Target, thymidine kinase from Planctomycetota: MTLSKPEQSRLVVIHGPMFAGKSTEIVRRVGEARTRGAHVLVVKPERDTRYAADAVVTHAGERIEAANARVAADILPLVAREVPQPALVVIDEIHFFASDAVAPIHALLARGISVVVAGCDIDHFGEIFAPFDALLPRADERVHKQGVCARCGAPSTHSERLVPATDRIIIGGAAEFIATCAACFRPSRR

Starting design, a 66-residue minibinder: MTERERLAERFAEFLLRAYREFGDDQDRFMEAFLEAGRGLNDDEYVLYALFYLDVADLFRERRARR

In silico complex, binder last:
Amino acid sequence: MTLSKPEQSRLVVIHGPMFAGKSTEIVRRVGEARTRGAHVLVVKPERDTRYAADAVVTHAGERIEAANARVAADILPLVAREVPQPALVVIDEIHFFASDAVAPIHALLARGISVVVAGCDIDHFGEIFAPFDALLPRADERVHKQGVCARCGAPSTHSERLVPATDRIIIGGAAEFIATCAACFRPSRR
Amino acid sequence: MTERERLAERFAEFLLRAYREFGDDQDRFMEAFLEAGRGLNDDEYVLYALFYLDVADLFRERRARR
């Protein structure tokens, strides 16, 4: 048996490398939804405290409050606690949850809750991040955010790690990563 | 009977047992319910999650009446 989402709920996938303005897109969409009177829950991974412990913060310093999820399984309880139930759930840095986020997102959509996810779709080895392999084909809207390649100035698509690492999910900022286009990208070695 | 109906019966049985154990302690009830959903495959998880959110709505309505 395969469950389908109600026709009115939508999945939006915001994807692209670090430093590409994904958080700005989140803040814009959350603001628009709240202006229309929708109740919005914003979720981020607890592990990501680079900018703020309890907020999504843009490059320009704009902020919105966010609830922390340690693991994907925390998403449902966060939604259940909201009064009223959210019309929209926004999940930043979705790649931190990997494939474990896929089923909760589908459940929210099946409930009639719209979902916006954002994150890095390509890891520092140059391979697609889960959950993007499962989410992108099913998205009602795909938003590819691109910044500027640090080497040539073309639109960026990749996040290149400047120091050795073997894990796919690594917390870091401008000291450890640069954004590049595909041509300039130098993948990490395993 | 459909797979959805079979899962609903399973979770209804769990719900009755947990309600007797925890009563109106919503937080403990919802924790126990969430634990009972561990280990489900993706299709089962979606059905369980819809039921979980329905139960959450019930507790919201009960709180609003108090």
């Amino acid at each position: 048996m395969t469950l389908s989402k109600p026709e009115q709920s939508r999945l939006v996938v915001i994807h692209g490398p670090m430093f590409a303005g994904k958080s700005t897109e989140i803040v814009r969409r959350v603001g628009e939804a709240r202006t229309r009177g929708a109740h919005v829950l914003v979720v981020k991974p607890e592990r990501d405290t680079r900018y703020a412990a309890d907020a999504v913060v843009t490059h320009a310093g704009e902020r919105i409050e966010a609830a922390n999820a340690r693991v994907a399984a925390d998403i449902l309880p966060l939604v259940a606690r909201e009064v009223p139930q959210p019309a929209l759930v926004v999940i930043d840095e979705i790649h931190f949850f990997a494939s474990d986020a896929v089923a909760p997102i589908h459940a929210l959509l099946a409930r009639g809750i719209s979902v916006v996810v954002a994150g890095c779709d390509i890891d520092h080895f140059g391979e697609i991040f889960a959950p993007f392999d499962a989410l992108l084909p099913r998205a009602d809207e795909r938003v590819h955010k691109q910044g500027v390649c640090a080497r040539c100035g073309a639109p960026s698509t990749h996040s290149e790690r400047l120091v050795p690492a073997t894990d796919r999910i690594i917390i870091g900022g401008a000291a450890e990563f640069i954004a590049t286009c595909a041509a300039c990208f130098r993948p990490s070695r395993r | 009977m459909t797979e959805r109906e079979r899962l609903a019966e399973r979770f209804a049985e769990f719900l009755l047992r947990a309600y007797r154990e925890f009563g109106d302690d919503q937080d403990r009830f919802m924790e126990a319910f969430l634990e009972a959903g561990r280990g489900l495959n993706d299709d089962e998880y979606v059905l369980y999650a819809l039921f979980y959110l329905d139960v959450a709505d019930l507790f919201r309505e009960r709180r609003a009446r108090r």

The site spans two helical stretches of the target, Ala73 to Arg81 and Val102 to Arg111, plus nearby loops. Much of it is nonpolar, with charged residues interspersed. The binder meets it mainly with its third helix, while Leu34 on its second helix touches target Pro77. Every structure and binding effect here is computed, and none is measured.

Each mutant is built on and compared with the parent sequence, meaning the best design up to that point.

Would the binder bind better or worse after R4Y?

Prediction: Neither, it should be similar. Binder position 4, on the first helix, makes no lasting contact with the target as arginine or tyrosine. Elsewhere, binder Tyr48 replaces Tyr45 against target Leu76, to little net effect. The parent sequence stays.

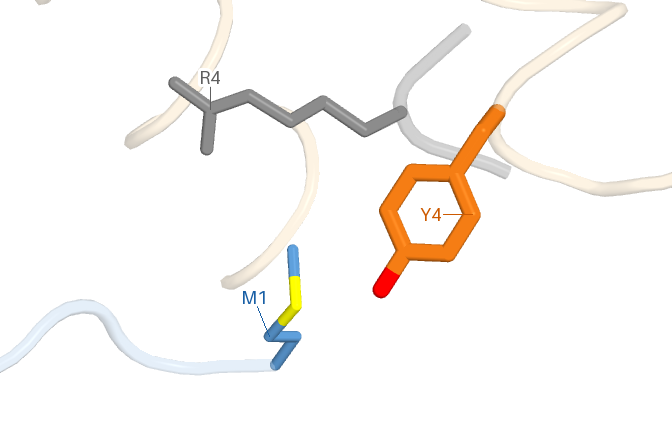
R4Y near target Met1, with the old binder overlaid on the new pose, the old side chain in gray, the new one in orange and the target in blue. In every panel, a dashed line is a polar contact in that particular model; only those that persist from model to model count as bonds in the text.

Does the Y52Q mutant outperform the parent sequence at binding?

Prediction: No, it underperforms badly. Binder Tyr52, on the third helix, lies against target Leu76, Pro77 and Ala80. With glutamine there, no reliable bound arrangement emerges. A flexible, polar amide is probably a poor substitute for a broad ring on this nonpolar patch, and the mutation is dropped.

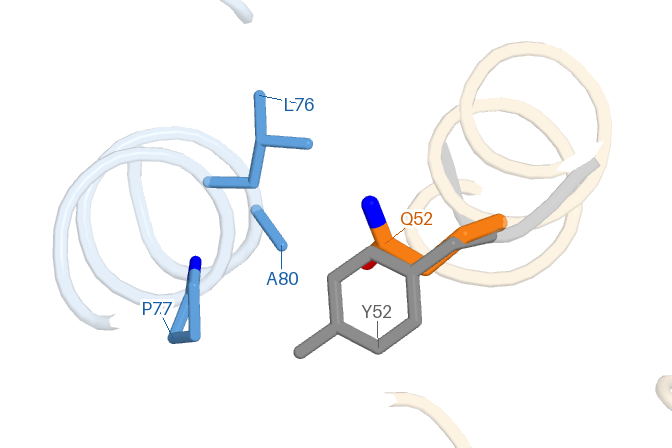
Y52Q with target Leu76, Pro77 and Ala80.

Would swapping the parent sequence for V46M+Y52E+A56I improve our hit against the target?

Prediction: No, it is a major setback, with no convincing complex. In the parent, binder Val46 touches target His106 and Ala107, and binder Ala56 touches target Ala80. Both grow larger here, while the ring at 52 gives way to a negative charge. Given Y52Q, losing the ring could be enough, though the three effects cannot be separated.

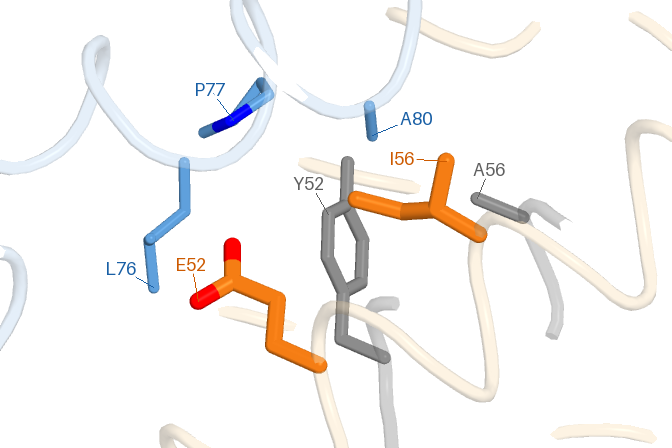
Y52E and A56I with target Leu76, Pro77 and Ala80.

Should I expect Y48I+L53E+R60Y to leave binding intact, or change it?

Prediction: Change it, much for the worse, leaving the binder's placement uncertain. Binder Tyr48 has no consistent contact in the parent, but the other two are well connected. Leu53 nestles against target Leu76, Val79 and Arg111, and Arg60 hydrogen-bonds to the backbone of target Val79, Ala80 and Glu82. Putting a charge into the first contact or disrupting the second could each be costly.

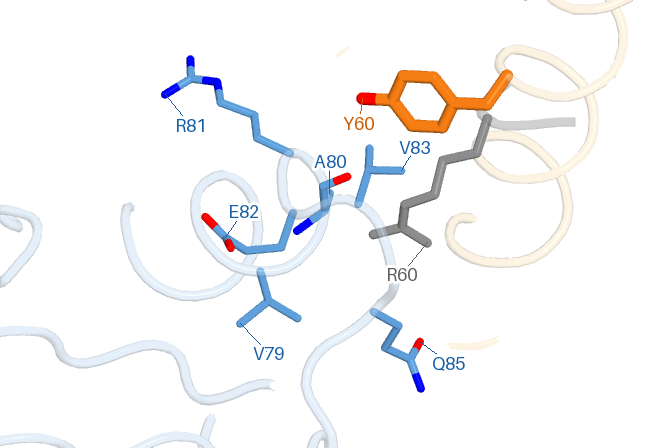
R60Y overlaid on the parent's pose, with target Val79 through Val83 and Gln85.

Can you tell me whether Y45D+Y52Q+L53R damages the interface?

Prediction: Yes, binding likely suffers severely, and no dependable pose is found. Binder Tyr45 normally covers target Leu76, Ala103 and Pro104, so this mutant turns three packing residues polar or charged. Arg53 would also sit near the like charge of target Arg111. Since Y52Q is very harmful alone, we learn little about the other two.

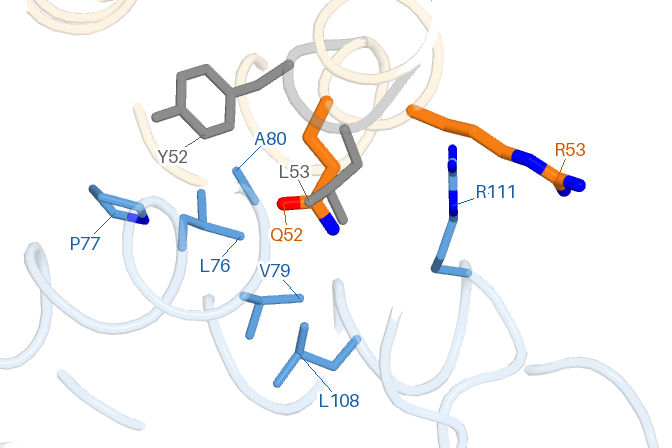
Y52Q and L53R overlaid on the parent's pose, with target Leu76, Pro77, Val79, Ala80, Leu108 and Arg111.

Would the binder bind better or worse after D43E+A49E+R60K?

Prediction: Far worse, apparently, with no clear way to dock. Binder Asp43 has no regular target partner, whereas Ala49 touches target Leu76, where a larger, charged glutamate may not fit. Lysine keeps the charge at 60 but lacks arginine's forked tip for hydrogen bonding to several backbone groups. Either change is a plausible cause.

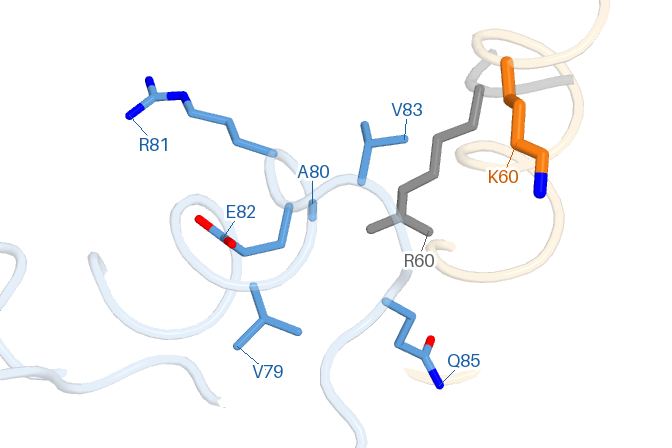
R60K overlaid on the parent's pose, with target Val79 through Val83 and Gln85.

Does the D42V+V46W+Y48W mutant outperform the parent sequence at binding?

Prediction: No, it falls far short, and its bound position is unresolved. Binder Asp42 normally rests on target Ala103, with Val46 against target His106 and Ala107. Tryptophan at 46 may be too bulky for that space, although the changes at 42 and 48 could contribute. The starting design is still the parent.

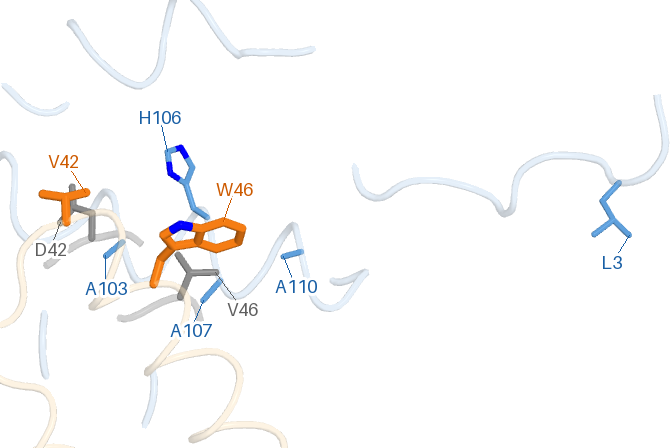
V46W and D42V with target Leu3, Ala103, His106, Ala107 and Ala110.

Would swapping the parent sequence for L34K improve our hit against the target?

Prediction: Yes, an improvement. Binder Lys34 keeps the leucine's contact with target Pro77 and adds a salt bridge to target Asp74. Lysine seems suited to both jobs, with a hydrocarbon stem for packing and a charged tip.

More of the second helix engages too: binder Met30 meets target Pro77 and Arg81, and Phe33 meets target Leu76, while binder Ala49 and Leu53 ease away from Leu76. This mutant becomes the parent sequence.

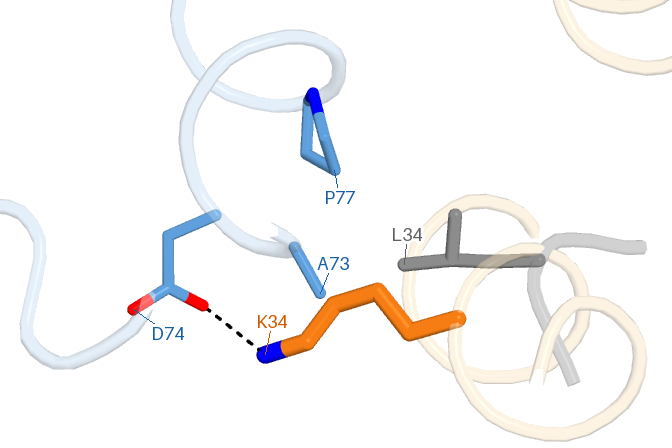
L34K with target Ala73, Asp74 and Pro77.

Should I expect R4E+A49G+Y52F to leave binding intact, or change it?

Prediction: Change it, for the better. Binder Phe52 covers target Leu76, Pro77 and Ala80 just as tyrosine does, suggesting that the ring matters and the hydroxyl is dispensable. Position 4 stays off the target, and Gly49, like the alanine it replaces, only grazes target Leu76. Binder Met30 gains a contact with target Ala80. No single mutation can claim the gain, and all three enter the parent sequence.

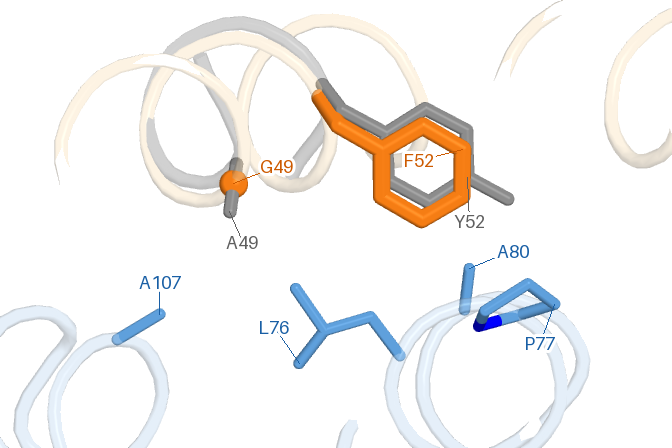
Y52F and A49G with target Leu76, Pro77, Ala80 and Ala107.

Can you tell me whether L53D damages the interface?

Prediction: Yes, binding likely suffers greatly, and no trustworthy pose remains. In the current parent, binder Leu53 leans on target Arg111. An acid might seem a natural partner for arginine, but leucine probably fits its hydrocarbon stem and the nonpolar surroundings, where a charge would be costly to bury. The earlier mutants carrying Glu53 or Arg53 agree with that reading, and leucine stays.

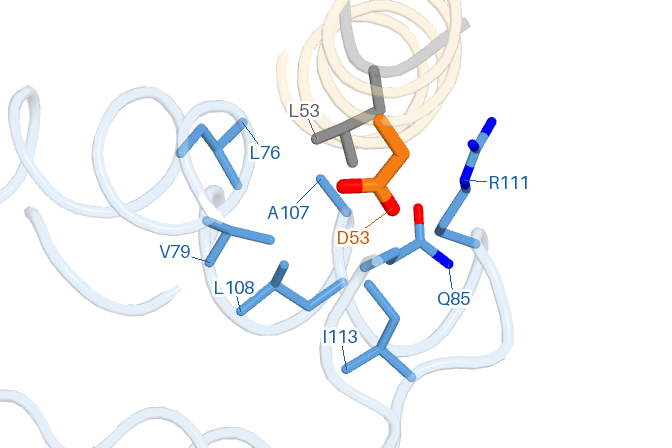
L53D overlaid on the parent's pose, with target residues including Leu76, Val79, Leu108 and Arg111.

Would the binder bind better or worse after Y45M+D54Q+R60M?

Prediction: Much worse, apparently. Binder Met45 keeps target Ala103 but loses Leu76 and Pro104. Gln54 only brushes target Arg111, where aspartate forms a salt bridge. Met60 cannot make arginine's hydrogen bonds to the target backbone and retains just a faint contact with Ala80. Binder Asp42 also lets go of target Ala103. With losses all along the helix, the blame cannot be pinned on one mutation.

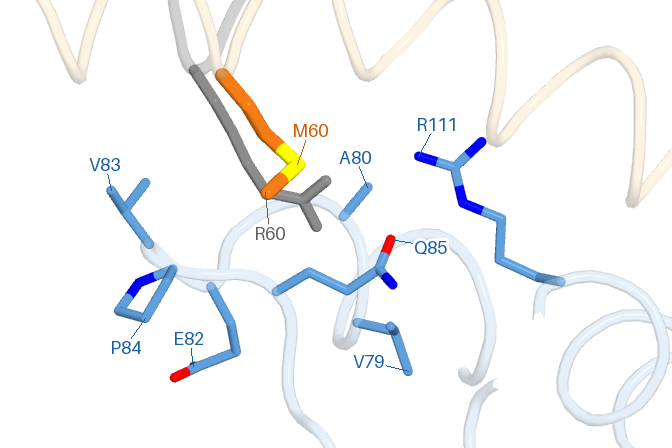
R60M with target Val79, Ala80, Glu82 through Gln85, and Arg111.

Does the L50M mutant outperform the parent sequence at binding?

Prediction: No, they perform alike. Binder Leu50 touches target Ala110 and Arg111, while methionine keeps only Ala110. Binder Arg60 also stops crowding the like charge of target Arg111, which may offset that loss. Either nonpolar side chain seems adequate, and the parent keeps Leu50.

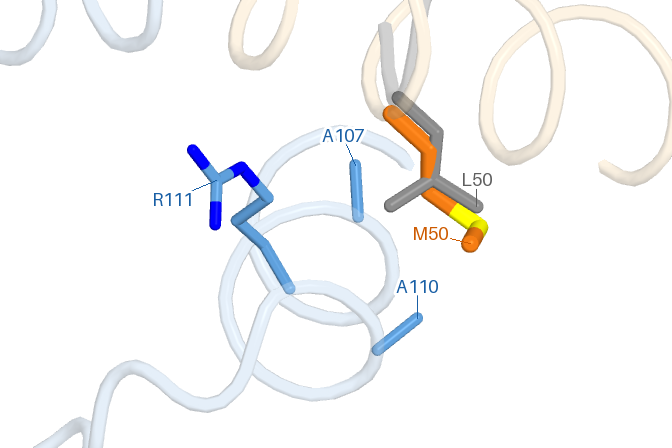
L50M with target Ala107, Ala110 and Arg111.

Would swapping the parent sequence for K34P improve our hit against the target?

Prediction: No, a large setback. Binder Pro34 still touches target Ala73 but gives up Pro77 and the salt bridge to Asp74. Farther away, binder Arg60 loses its hydrogen bonds to target Val79 and Glu82 and its contact with Gln85. Leucine works at 34 without a salt bridge, so the charge is probably only part of the story. Proline may also distort the second helix and shift the binder. Lys34 stays.

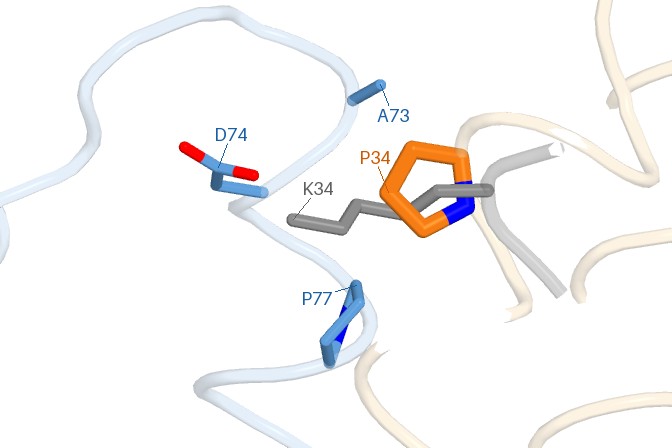
K34P with target Ala73, Asp74 and Pro77.

Should I expect D57N to leave binding intact, or change it?

Prediction: Leave it intact. Binder Asp57 forms a salt bridge with target Arg111, which asparagine hardly touches. Binder Asp54 still pairs with that arginine, perhaps making a second acid redundant. Two like-charge encounters also disappear, binder Lys34 with target Arg70 and binder Arg60 with target Arg111. With no clear gain, the parent keeps Asp57.

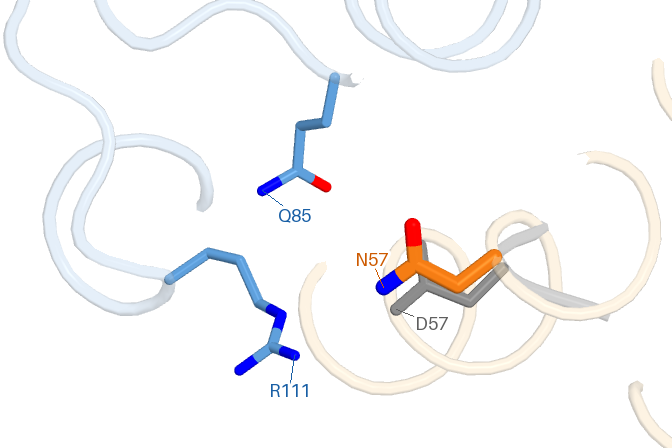
D57N with target Gln85 and Arg111.

Can you tell me whether M30I damages the interface?

Prediction: No, it likely benefits binding. On the second helix, binder Ile30 keeps methionine's contacts with target Pro77 and Arg81 and gives up Ala80, while binder Leu53 regains target Val79. The shorter, stiffer isoleucine may let the two helices settle more snugly, though the contacts alone do not establish that. M30I joins the parent sequence.

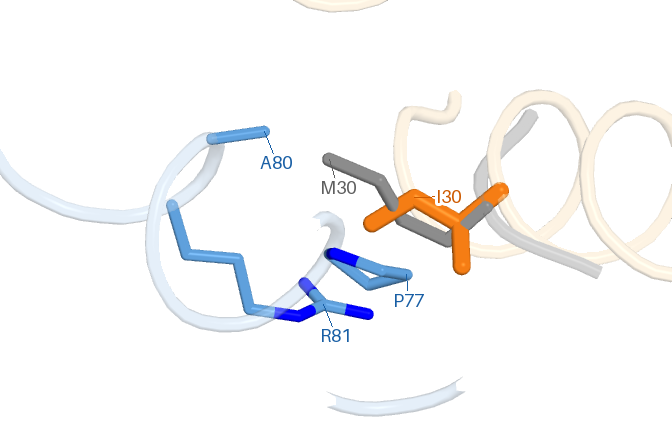
M30I with target Pro77, Ala80 and Arg81.

Would the binder bind better or worse after A64L?

Prediction: Neither, it should be about the same. Binder position 64 lies near the end of the third helix and has no persistent target contact with either side chain. The extra nonpolar surface seems to have nothing to meet, so Ala64 stays.

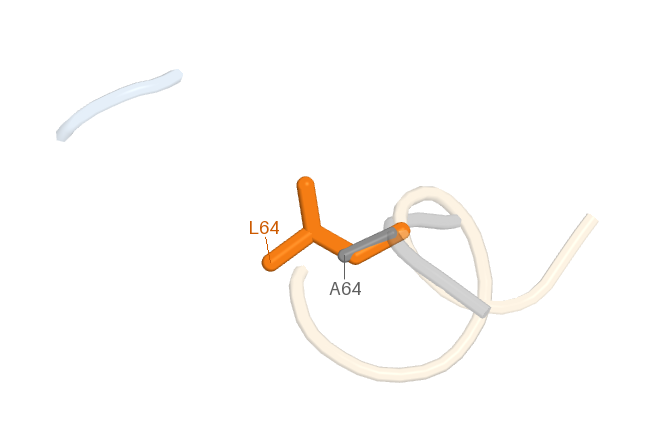
A64L, with no target residue close enough to be drawn.

The best design overall carries R4E+M30I+L34K+A49G+Y52F. It is predicted to bind far better than the starting design, with a confidently modelled interface.

Final design: MTEEERLAERFAEFLLRAYREFGDDQDRFIEAFKEAGRGLNDDEYVLYGLFFLDVADLFRERRARR

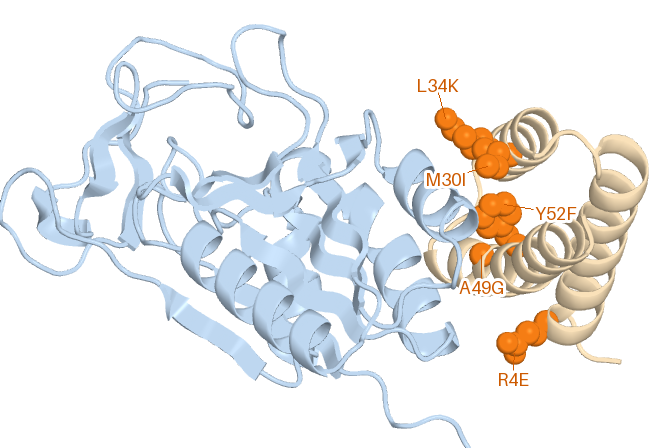
The final complex, with the target in pale blue, the binder in pale orange and the side chains that differ from the start as orange spheres.

For this target, the predictions favor nonpolar packing from two binder helices, flanked by polar contacts. The clearest preferences are an aromatic ring at binder position 52, over target Leu76, Pro77 and Ala80, and leucine at 53, against target Val79 and Arg111. On the second helix, they favor Ile30 against target Pro77 and Arg81, and Lys34 reaching target Asp74. In the final model, binder Phe33 adds packing on target Leu76 and Pro77, and binder Asp27 pairs with target Arg81.

Along the third helix, the favored design keeps Tyr45 over target Leu76, Ala103 and Pro104, small residues at 46, 49 and 56, Asp54 paired with target Arg111, and Arg60 bonded to the target backbone. These positions change only in combinations, so their individual importance is less certain. There appears to be room for leucine or methionine at 50 and for aspartate or asparagine at 57, while single mutations at 4 and 64 make little difference.

The predictions weigh most clearly against replacing the ring at 52 with a polar side chain, putting a charge at 53, or placing proline at 34.